The starting design was a 125-residue nanobody, set mainly against a helical stretch of a YolD-like family protein from Bacillus.

Target sequence: MLPEHVARLNPIIDEQQAEEFEAAIAYAMSVNKPLIFSIYESGVVNQLKGFTQYINYEKKMLHIKELSDDIHFVLLDDIVGVSYD

Starting nanobody: EVQLVESGGGLVQPGGSLRLSCAASGFTSKSYFMAWFRQAPGKEREGVSGIGSSGTLTYYADSVKGRFTISSDNAKNTVYLQMNSLRPEDTAVYYCARFTRLPGSGSGSELIMYWGKGTLVTVSS

Structure prediction before any mutation:
Amino acid sequence: MLPEHVARLNPIIDEQQAEEFEAAIAYAMSVNKPLIFSIYESGVVNQLKGFTQYINYEKKMLHIKELSDDIHFVLLDDIVGVSYD
Amino acid sequence: EVQLVESGGGLVQPGGSLRLSCAASGFTSKSYFMAWFRQAPGKEREGVSGIGSSGTLTYYADSVKGRFTISSDNAKNTVYLQMNSLRPEDTAVYYCARFTRLPGSGSGSELIMYWGKGTLVTVSS
Repeated sequence: MLPEHVARLNPIIDEQQAEEFEAAIAYAMSVNKPLIFSIYESGVVNQLKGFTQYINYEKKMLHIKELSDDIHFVLLDDIVGVSYD
Repeated sequence: EVQLVESGGGLVQPGGSLRLSCAASGFTSKSYFMAWFRQAPGKEREGVSGIGSSGTLTYYADSVKGRFTISSDNAKNTVYLQMNSLRPEDTAVYYCARFTRLPGSGSGSELIMYWGKGTLVTVSS
């Protein structure tokens, strides 16, 4: 069983990883390709596949459109993984 | 001051191989996503492949999957594109690009895309 303190902590992404993810997101936008995001919320990591429409650098927030056309607003700090198909 | 220099282009027969290199200099941030784009005559520029600074985050366009392999050597500040099983439709000018922050810019600043001058690949019998 994981310790209680481990289960309550958000995953920690170091600054270099976070910048790499941002750069990869900017690239995907430039080629209009979707990404698979791993998003940490409330102790759970869920995947979201979608097209980044906009990066709000002041709020550190992505606007992600799913293939279903639903729009999600995701904080960069909550992104713990990024991959291409 | 910052610079991307592509090399390795040339003329090759269908089925042949080429290895492109993109040497980076003058960049201070070690975090990046570097990519190859290509543009054929009369066509829009398209993304080909990309690699993140960790070496593990990679992208390939569907048209090149299984034939092209991207890799990096961070000690040499160089990214490589190994192109195998080349086809006439791969003929294009190949550009290296780097997505990264400006030297000295802080957290919350926009990323900048830098471009090389390109290297010509011609696949013809």

All structures and binding effects here were computed and would need experimental confirmation. Numbering runs sequentially along each chain, without an antibody scheme.

The binder's Phe33, Phe37, Tyr59 and Phe99 gathered around the target's Tyr27. Its Ser29, Ser31, Ser53, Ser54 and Arg101 made polar contacts along the target's Gln16, Glu19, Glu20 and Glu22. Every mutation was made in the binder, on the best design so far, which I'll call the baseline.

We begin in CDR1 with Tyr32 to Arg. The tyrosine only grazed the target's Glu20 and Ala23. The change seemed to do little to predicted binding, and the baseline stayed. Arginine remained peripheral, and new target contacts from the binder's Lys30 perhaps offset hydrogen bonds lost by three serines.

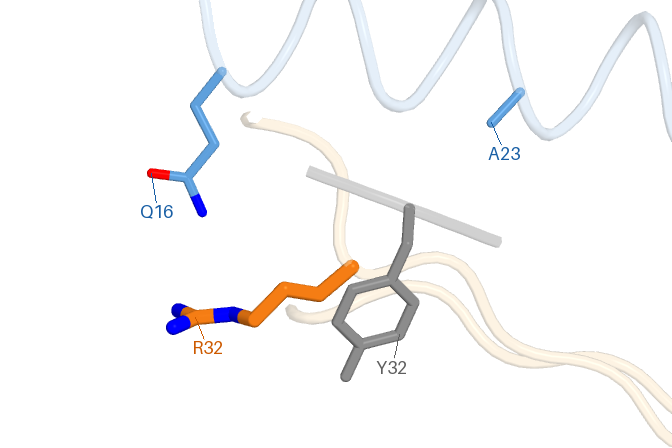
Tyr32 to Arg near target Gln16 and Ala23, with the old side chain gray, the new one orange and target residues blue. Only one of the repeated predictions is pictured each time, with dashes for its possible hydrogen bonds; the text goes by what most predictions agree on, which may be fewer bonds.

In CDR2, Thr56 to Ser came with Leu57 to Ile. The threonine had no lasting contact, while the leucine lay against the target's Ala24, Val82 and Tyr84. With both in place, the binder was predicted to outperform the baseline, and replaced it. Ser56 stayed uninvolved, while Ile57 traded Val82 for Glu20 and Phe21. Isoleucine's branching may suit this largely hydrophobic patch, though neither mutation was tested alone.

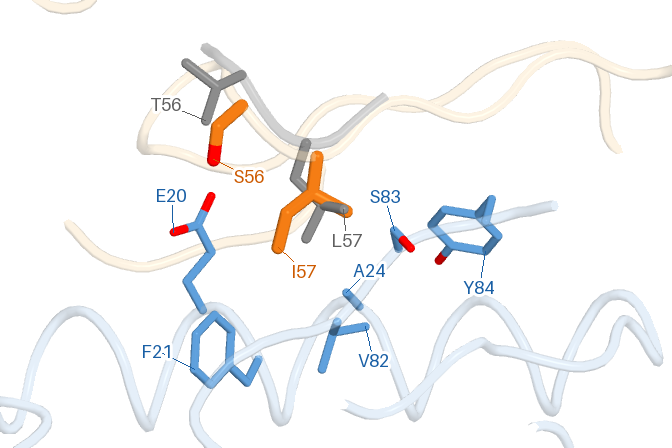
Leu57 to Ile and Thr56 to Ser, with target Glu20, Phe21, Ala24, Val82 and Tyr84.

Ser31 to Asn altered a CDR1 residue that hydrogen-bonded to the target's Gln16 backbone and rested on Glu19. The prediction was unfavorable. Asparagine bonded to Glu19 instead, and the binder's Phe99 lost the target's Ala23. The shorter serine probably fitted the backbone better.

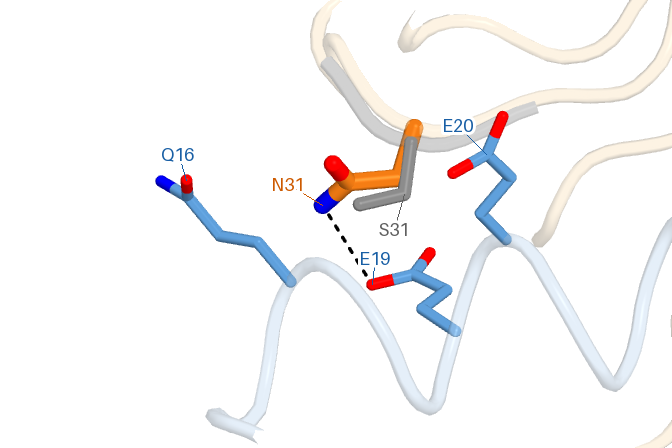
Ser31 to Asn beside target Gln16, Glu19 and Glu20.

In CDR3, Leu111 to Tyr replaced a side chain touching the target's Glu22 and Ala23. This weakened the modelled interaction, even though tyrosine reached Ala26 and hydrogen-bonded to the Glu19 backbone. The contacts don't explain the loss, but the ring may have been too bulky.

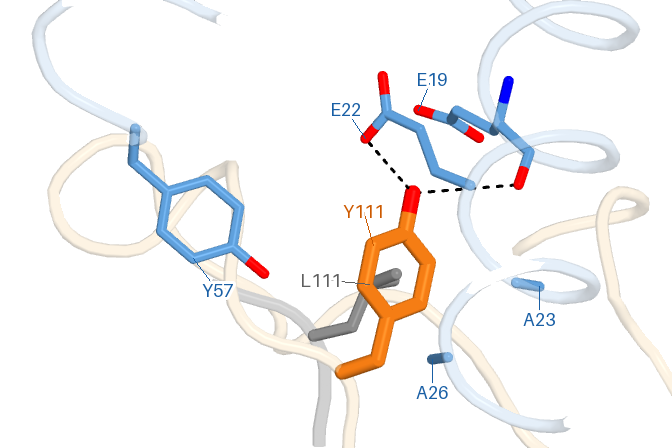
Leu111 to Tyr among target Glu19, Glu22, Ala23 and Ala26.

The next design paired Ser54 to Leu, at a residue hydrogen-bonded twice to the target's Glu20, with Leu111 to Phe, over Glu22 and Ala23. It was expected to bind worse. Leu54 kept only its backbone bond, although the binder's Gly55 and Ser56 gained bonds to Glu20. Phe111 reached Ala26, while the binder's Ser31 lost its hydrogen bond. Either the missing hydroxyl or the added ring could have been responsible.

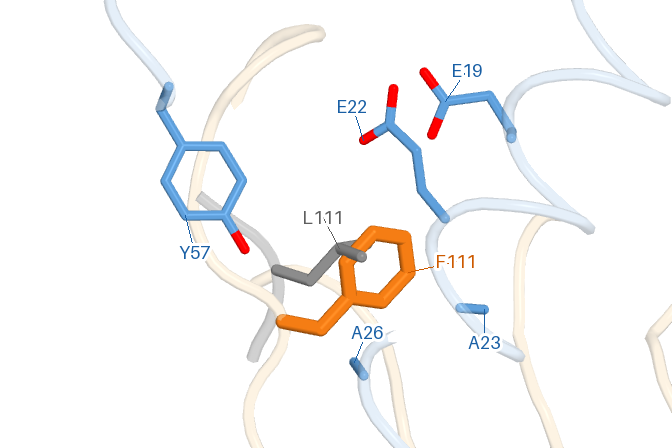
Leu111 to Phe among target Glu22, Ala23 and Ala26.

Ser31 to Lys revisited the contact with the target's Gln16 and Glu19, alongside Thr100 to Val at a CDR3 position with no stable contact. Together they seemed to hurt predicted binding badly. Lysine lay against Gln16 and Gln17 without the backbone bond or any salt bridge, and Val100 remained uninvolved. Losing the serine again was a likely cause, but valine could have disturbed its loop.

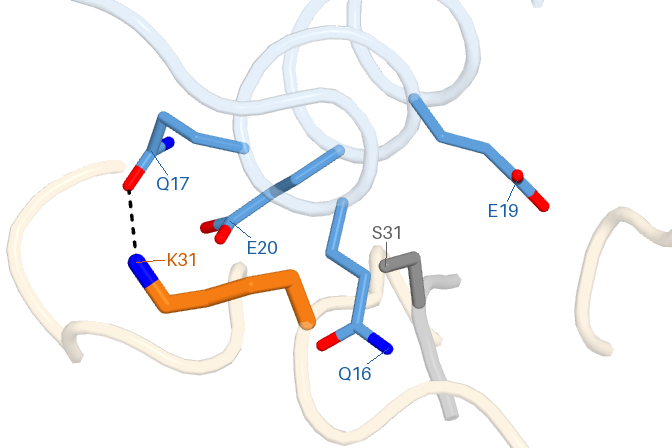
Ser31 to Lys beside target Gln16, Gln17 and Glu19.

Then came Gly52 to Glu in CDR2 and Gly108 to Phe in CDR3, where the glycines skimmed the target's Glu20 and Tyr57, respectively. The binder fell far below the baseline in the prediction, with no reliable placement on the target. Charge repulsion, crowding or lost backbone flexibility could each have contributed.

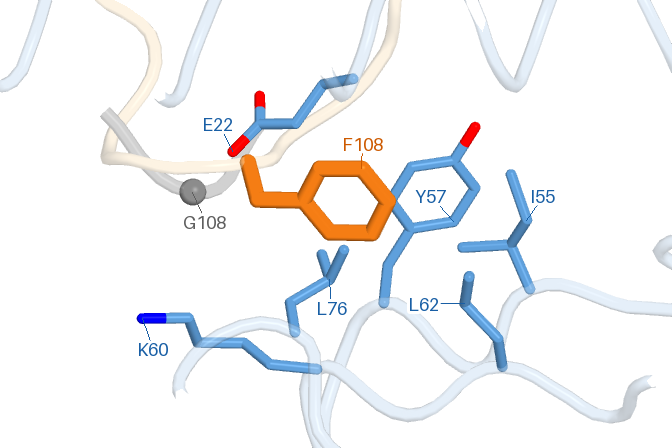
Gly108 to Phe near target Glu22, Tyr57 and Lys60.

Phe99 to Val was combined with Leu111 to Lys. The phenylalanine spanned the target's Ala23, Ala26, Tyr27 and Ser30, and the leucine covered Glu22 and Ala23. The computed effect was strongly unfavorable. Val99 retained only Ala23 and Tyr27, and Lys111 found no stable partner despite the nearby glutamates. Together they probably removed too much hydrophobic cover from the helix.

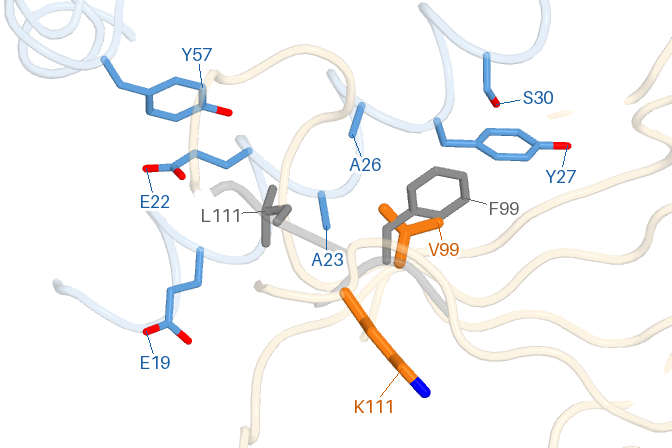
Phe99 to Val and Leu111 to Lys, with target Glu22, Ala23, Ala26, Tyr27 and Ser30.

Thr58 to Tyr enlarged a CDR2 residue that just brushed the target's Tyr84. It greatly weakened the predicted interaction and left the binder's position uncertain. So faint an original contact doesn't explain that, though threonine may have supported the local strand.

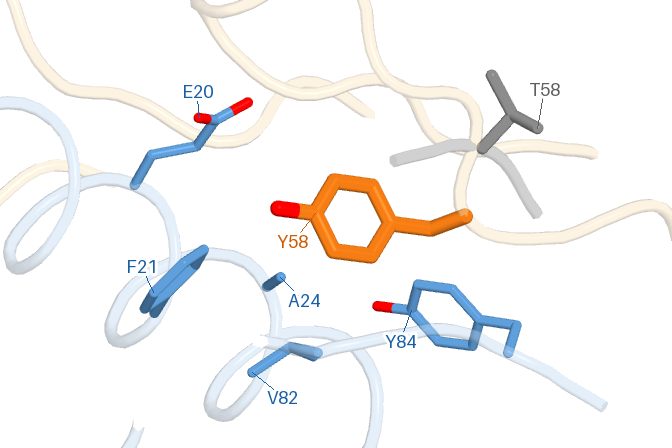
Thr58 to Tyr, laid onto the earlier pose, with target Phe21, Ala24, Val82 and Tyr84.

Ala35 to Gln, at a CDR1 position against the target's Tyr27, accompanied Leu111 to Glu, over Glu22 and Ala23. This design was expected to bind far worse, and no dependable arrangement emerged. Glutamine may have crowded Tyr27, or the new acid may have repelled Glu22.

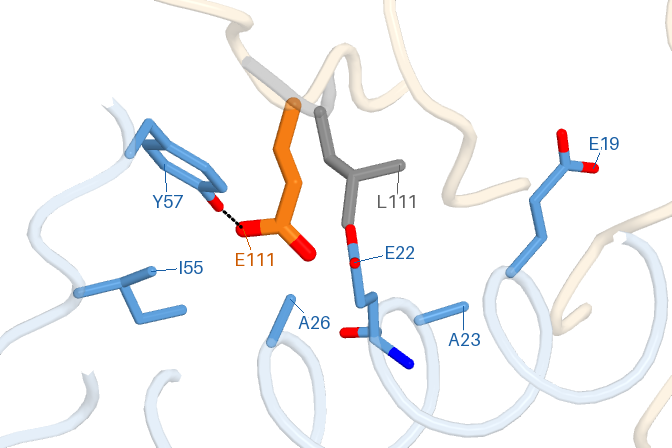
Leu111 to Glu near target Glu19, Glu22 and Ala23.

Tyr59 to Gly removed a CDR2 ring that lay against the target's Tyr27, Lys33 and Tyr84. The change seemed to hurt modelled binding. Glycine kept only a faint contact with Tyr84, presumably leaving this aromatic patch uncovered.

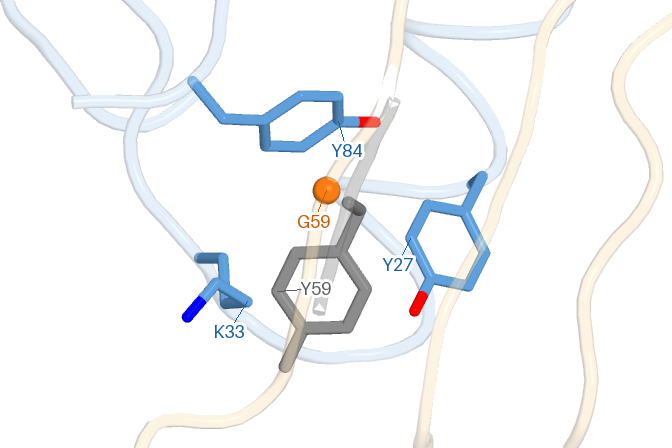
Tyr59 to Gly, with target Tyr27, Lys33 and Tyr84.

Leu111 to Val shortened the side chain over the target's Glu22 and Ala23. With valine in place, the binder was predicted to outperform the baseline and became the new one. Valine kept both contacts and added Ala26, while the binder's Arg101 gained a salt bridge to the target's Glu15. Tyrosine and phenylalanine had also reached Ala26, so the advantage probably lay in a compact fit that let the loop settle.

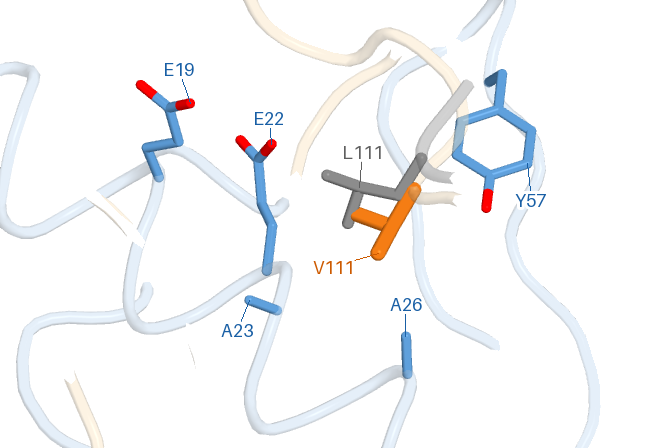
Leu111 to Val among target Glu22, Ala23 and Ala26.

Gly52 to Phe put a ring where the binder had only skirted the target's Glu20. The prediction was strongly unfavorable. Phenylalanine met Glu19 and Glu20, but the binder's Ser31 and Ser53 lost hydrogen bonds and its Ile57 lost the target's Phe21. There seemed to be little room for a side chain.

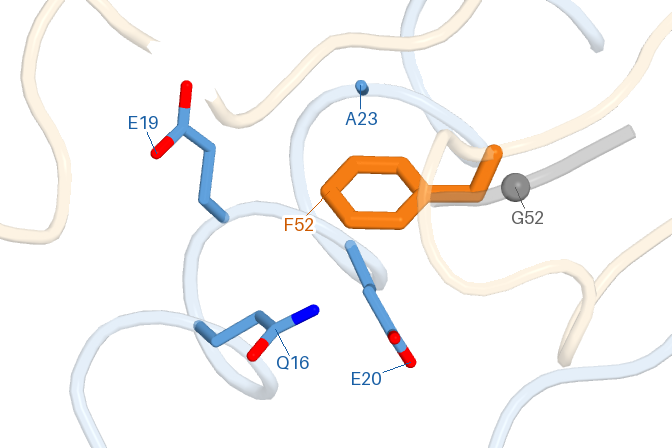
Gly52 to Phe beside target Gln16, Glu19, Glu20 and Ala23.

Ser54 to Asp changed the residue whose backbone and hydroxyl both bonded to the target's Glu20. It weakened the computed interaction. The backbone bond survived, but two negative charges now sat close together, and the binder's Arg101 lost its bridge to the target's Glu19. Repulsion in place of a hydrogen bond was the likely cost.

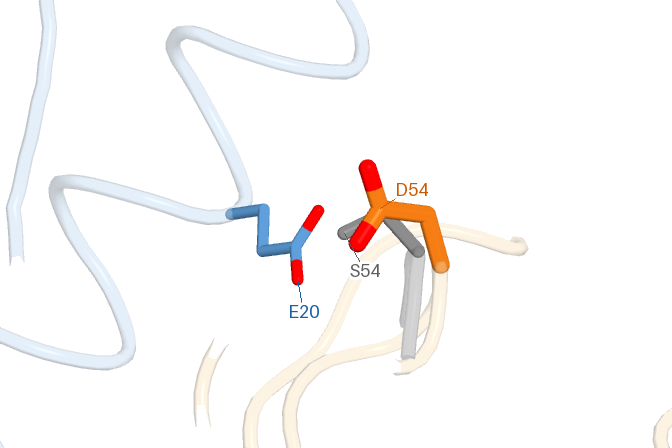
Ser54 to Asp beside target Glu20.

Tyr59 to Leu returned to the ring touching the target's Tyr27, Lys33 and Tyr84. The binder was expected to bind worse. Leucine traded Lys33 for Leu35, and the binder's Phe33 and Ile57 both lost the target's Tyr84. Lys33 gained a salt bridge with the binder's Asp62 but also neared its like-charged Lys65. As with glycine, the broad ring was apparently missed.

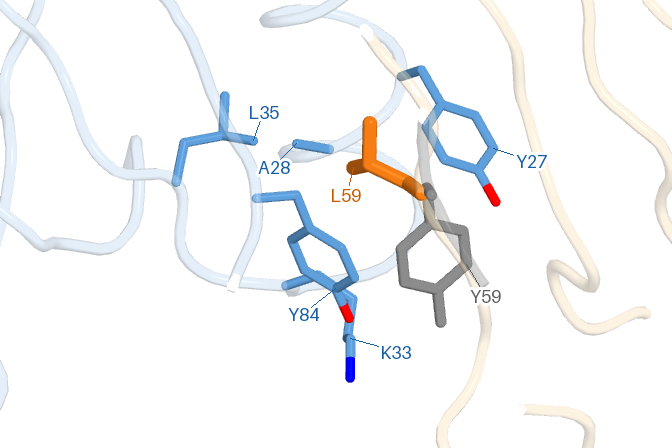
Tyr59 to Leu, with target Tyr27, Lys33, Leu35 and Tyr84.

Ser107 to Asn altered a CDR3 residue in glancing contact with the target's Glu15, Glu22 and Lys60. It seemed to make little difference to predicted binding, so the baseline stood. Asparagine merely brushed the target's Tyr57, suggesting that neither side chain contributed much.

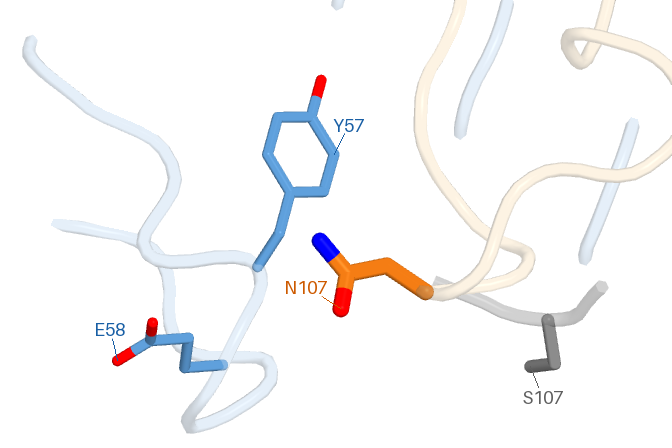
Ser107 to Asn, with the old binder laid onto the new pose, near target Tyr57 and Glu58.

Gly52 to Asp was paired with Ile57 to Glu. The glycine sat lightly by the target's Glu20, and the isoleucine contacted Glu20, Phe21, Ala24 and Tyr84. With both acids in place, the modelled binder fell far short of the baseline. It adopted a different pose in which neither held a target contact. Both may have been repelled by Glu20, and glutamate would be a poor match for the hydrophobic patch.

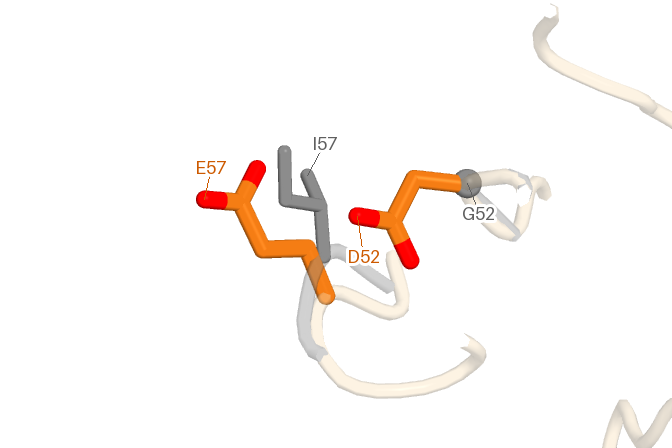
Ile57 to Glu and Gly52 to Asp, with the old binder laid onto the new pose and no target residue close enough to draw.

The best design overall carried Thr56 to Ser, Leu57 to Ile and Leu111 to Val. It was predicted to bind far better than the start, with a confidently modelled interface.

Final nanobody: EVQLVESGGGLVQPGGSLRLSCAASGFTSKSYFMAWFRQAPGKEREGVSGIGSSGSITYYADSVKGRFTISSDNAKNTVYLQMNSLRPEDTAVYYCARFTRLPGSGSGSEVIMYWGKGTLVTVSS

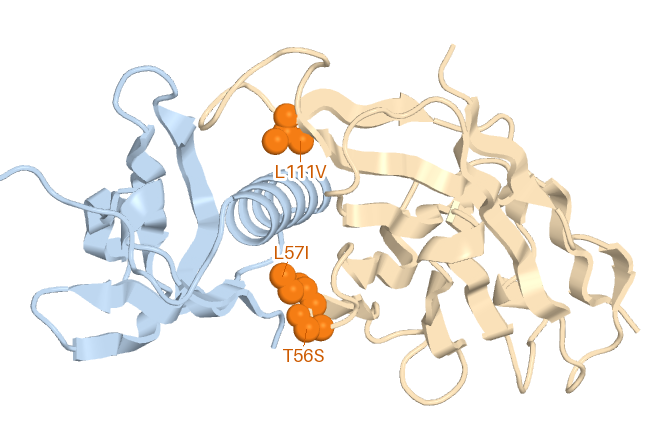
The final complex, with the target pale blue, the binder pale orange and the mutated side chains as orange spheres.

So what did this target want? The predictions favored aromatic cover around its Tyr27 and Tyr84, notably the binder's Tyr59, supported by Phe33, Phe37 and Phe99, with a small Ala35 among them. They favored branched hydrophobic side chains on either side: isoleucine at binder position 57 against the target's Phe21 and Ala24, and compact valine at 111 against Ala23 and Ala26.

Along the acidic stretch, they favored small hydrogen-bonding serines at binder positions 31 and 54, while Arg101 bridged the target's Glu15, Glu19 and Glu22. They argued for keeping the binder's Gly52 and Thr58, and against acids near the target's Glu20, rings at binder position 111 and, less certainly, charges there. Extra contacts alone were no guarantee of better predicted binding, especially when they displaced existing hydrogen bonds.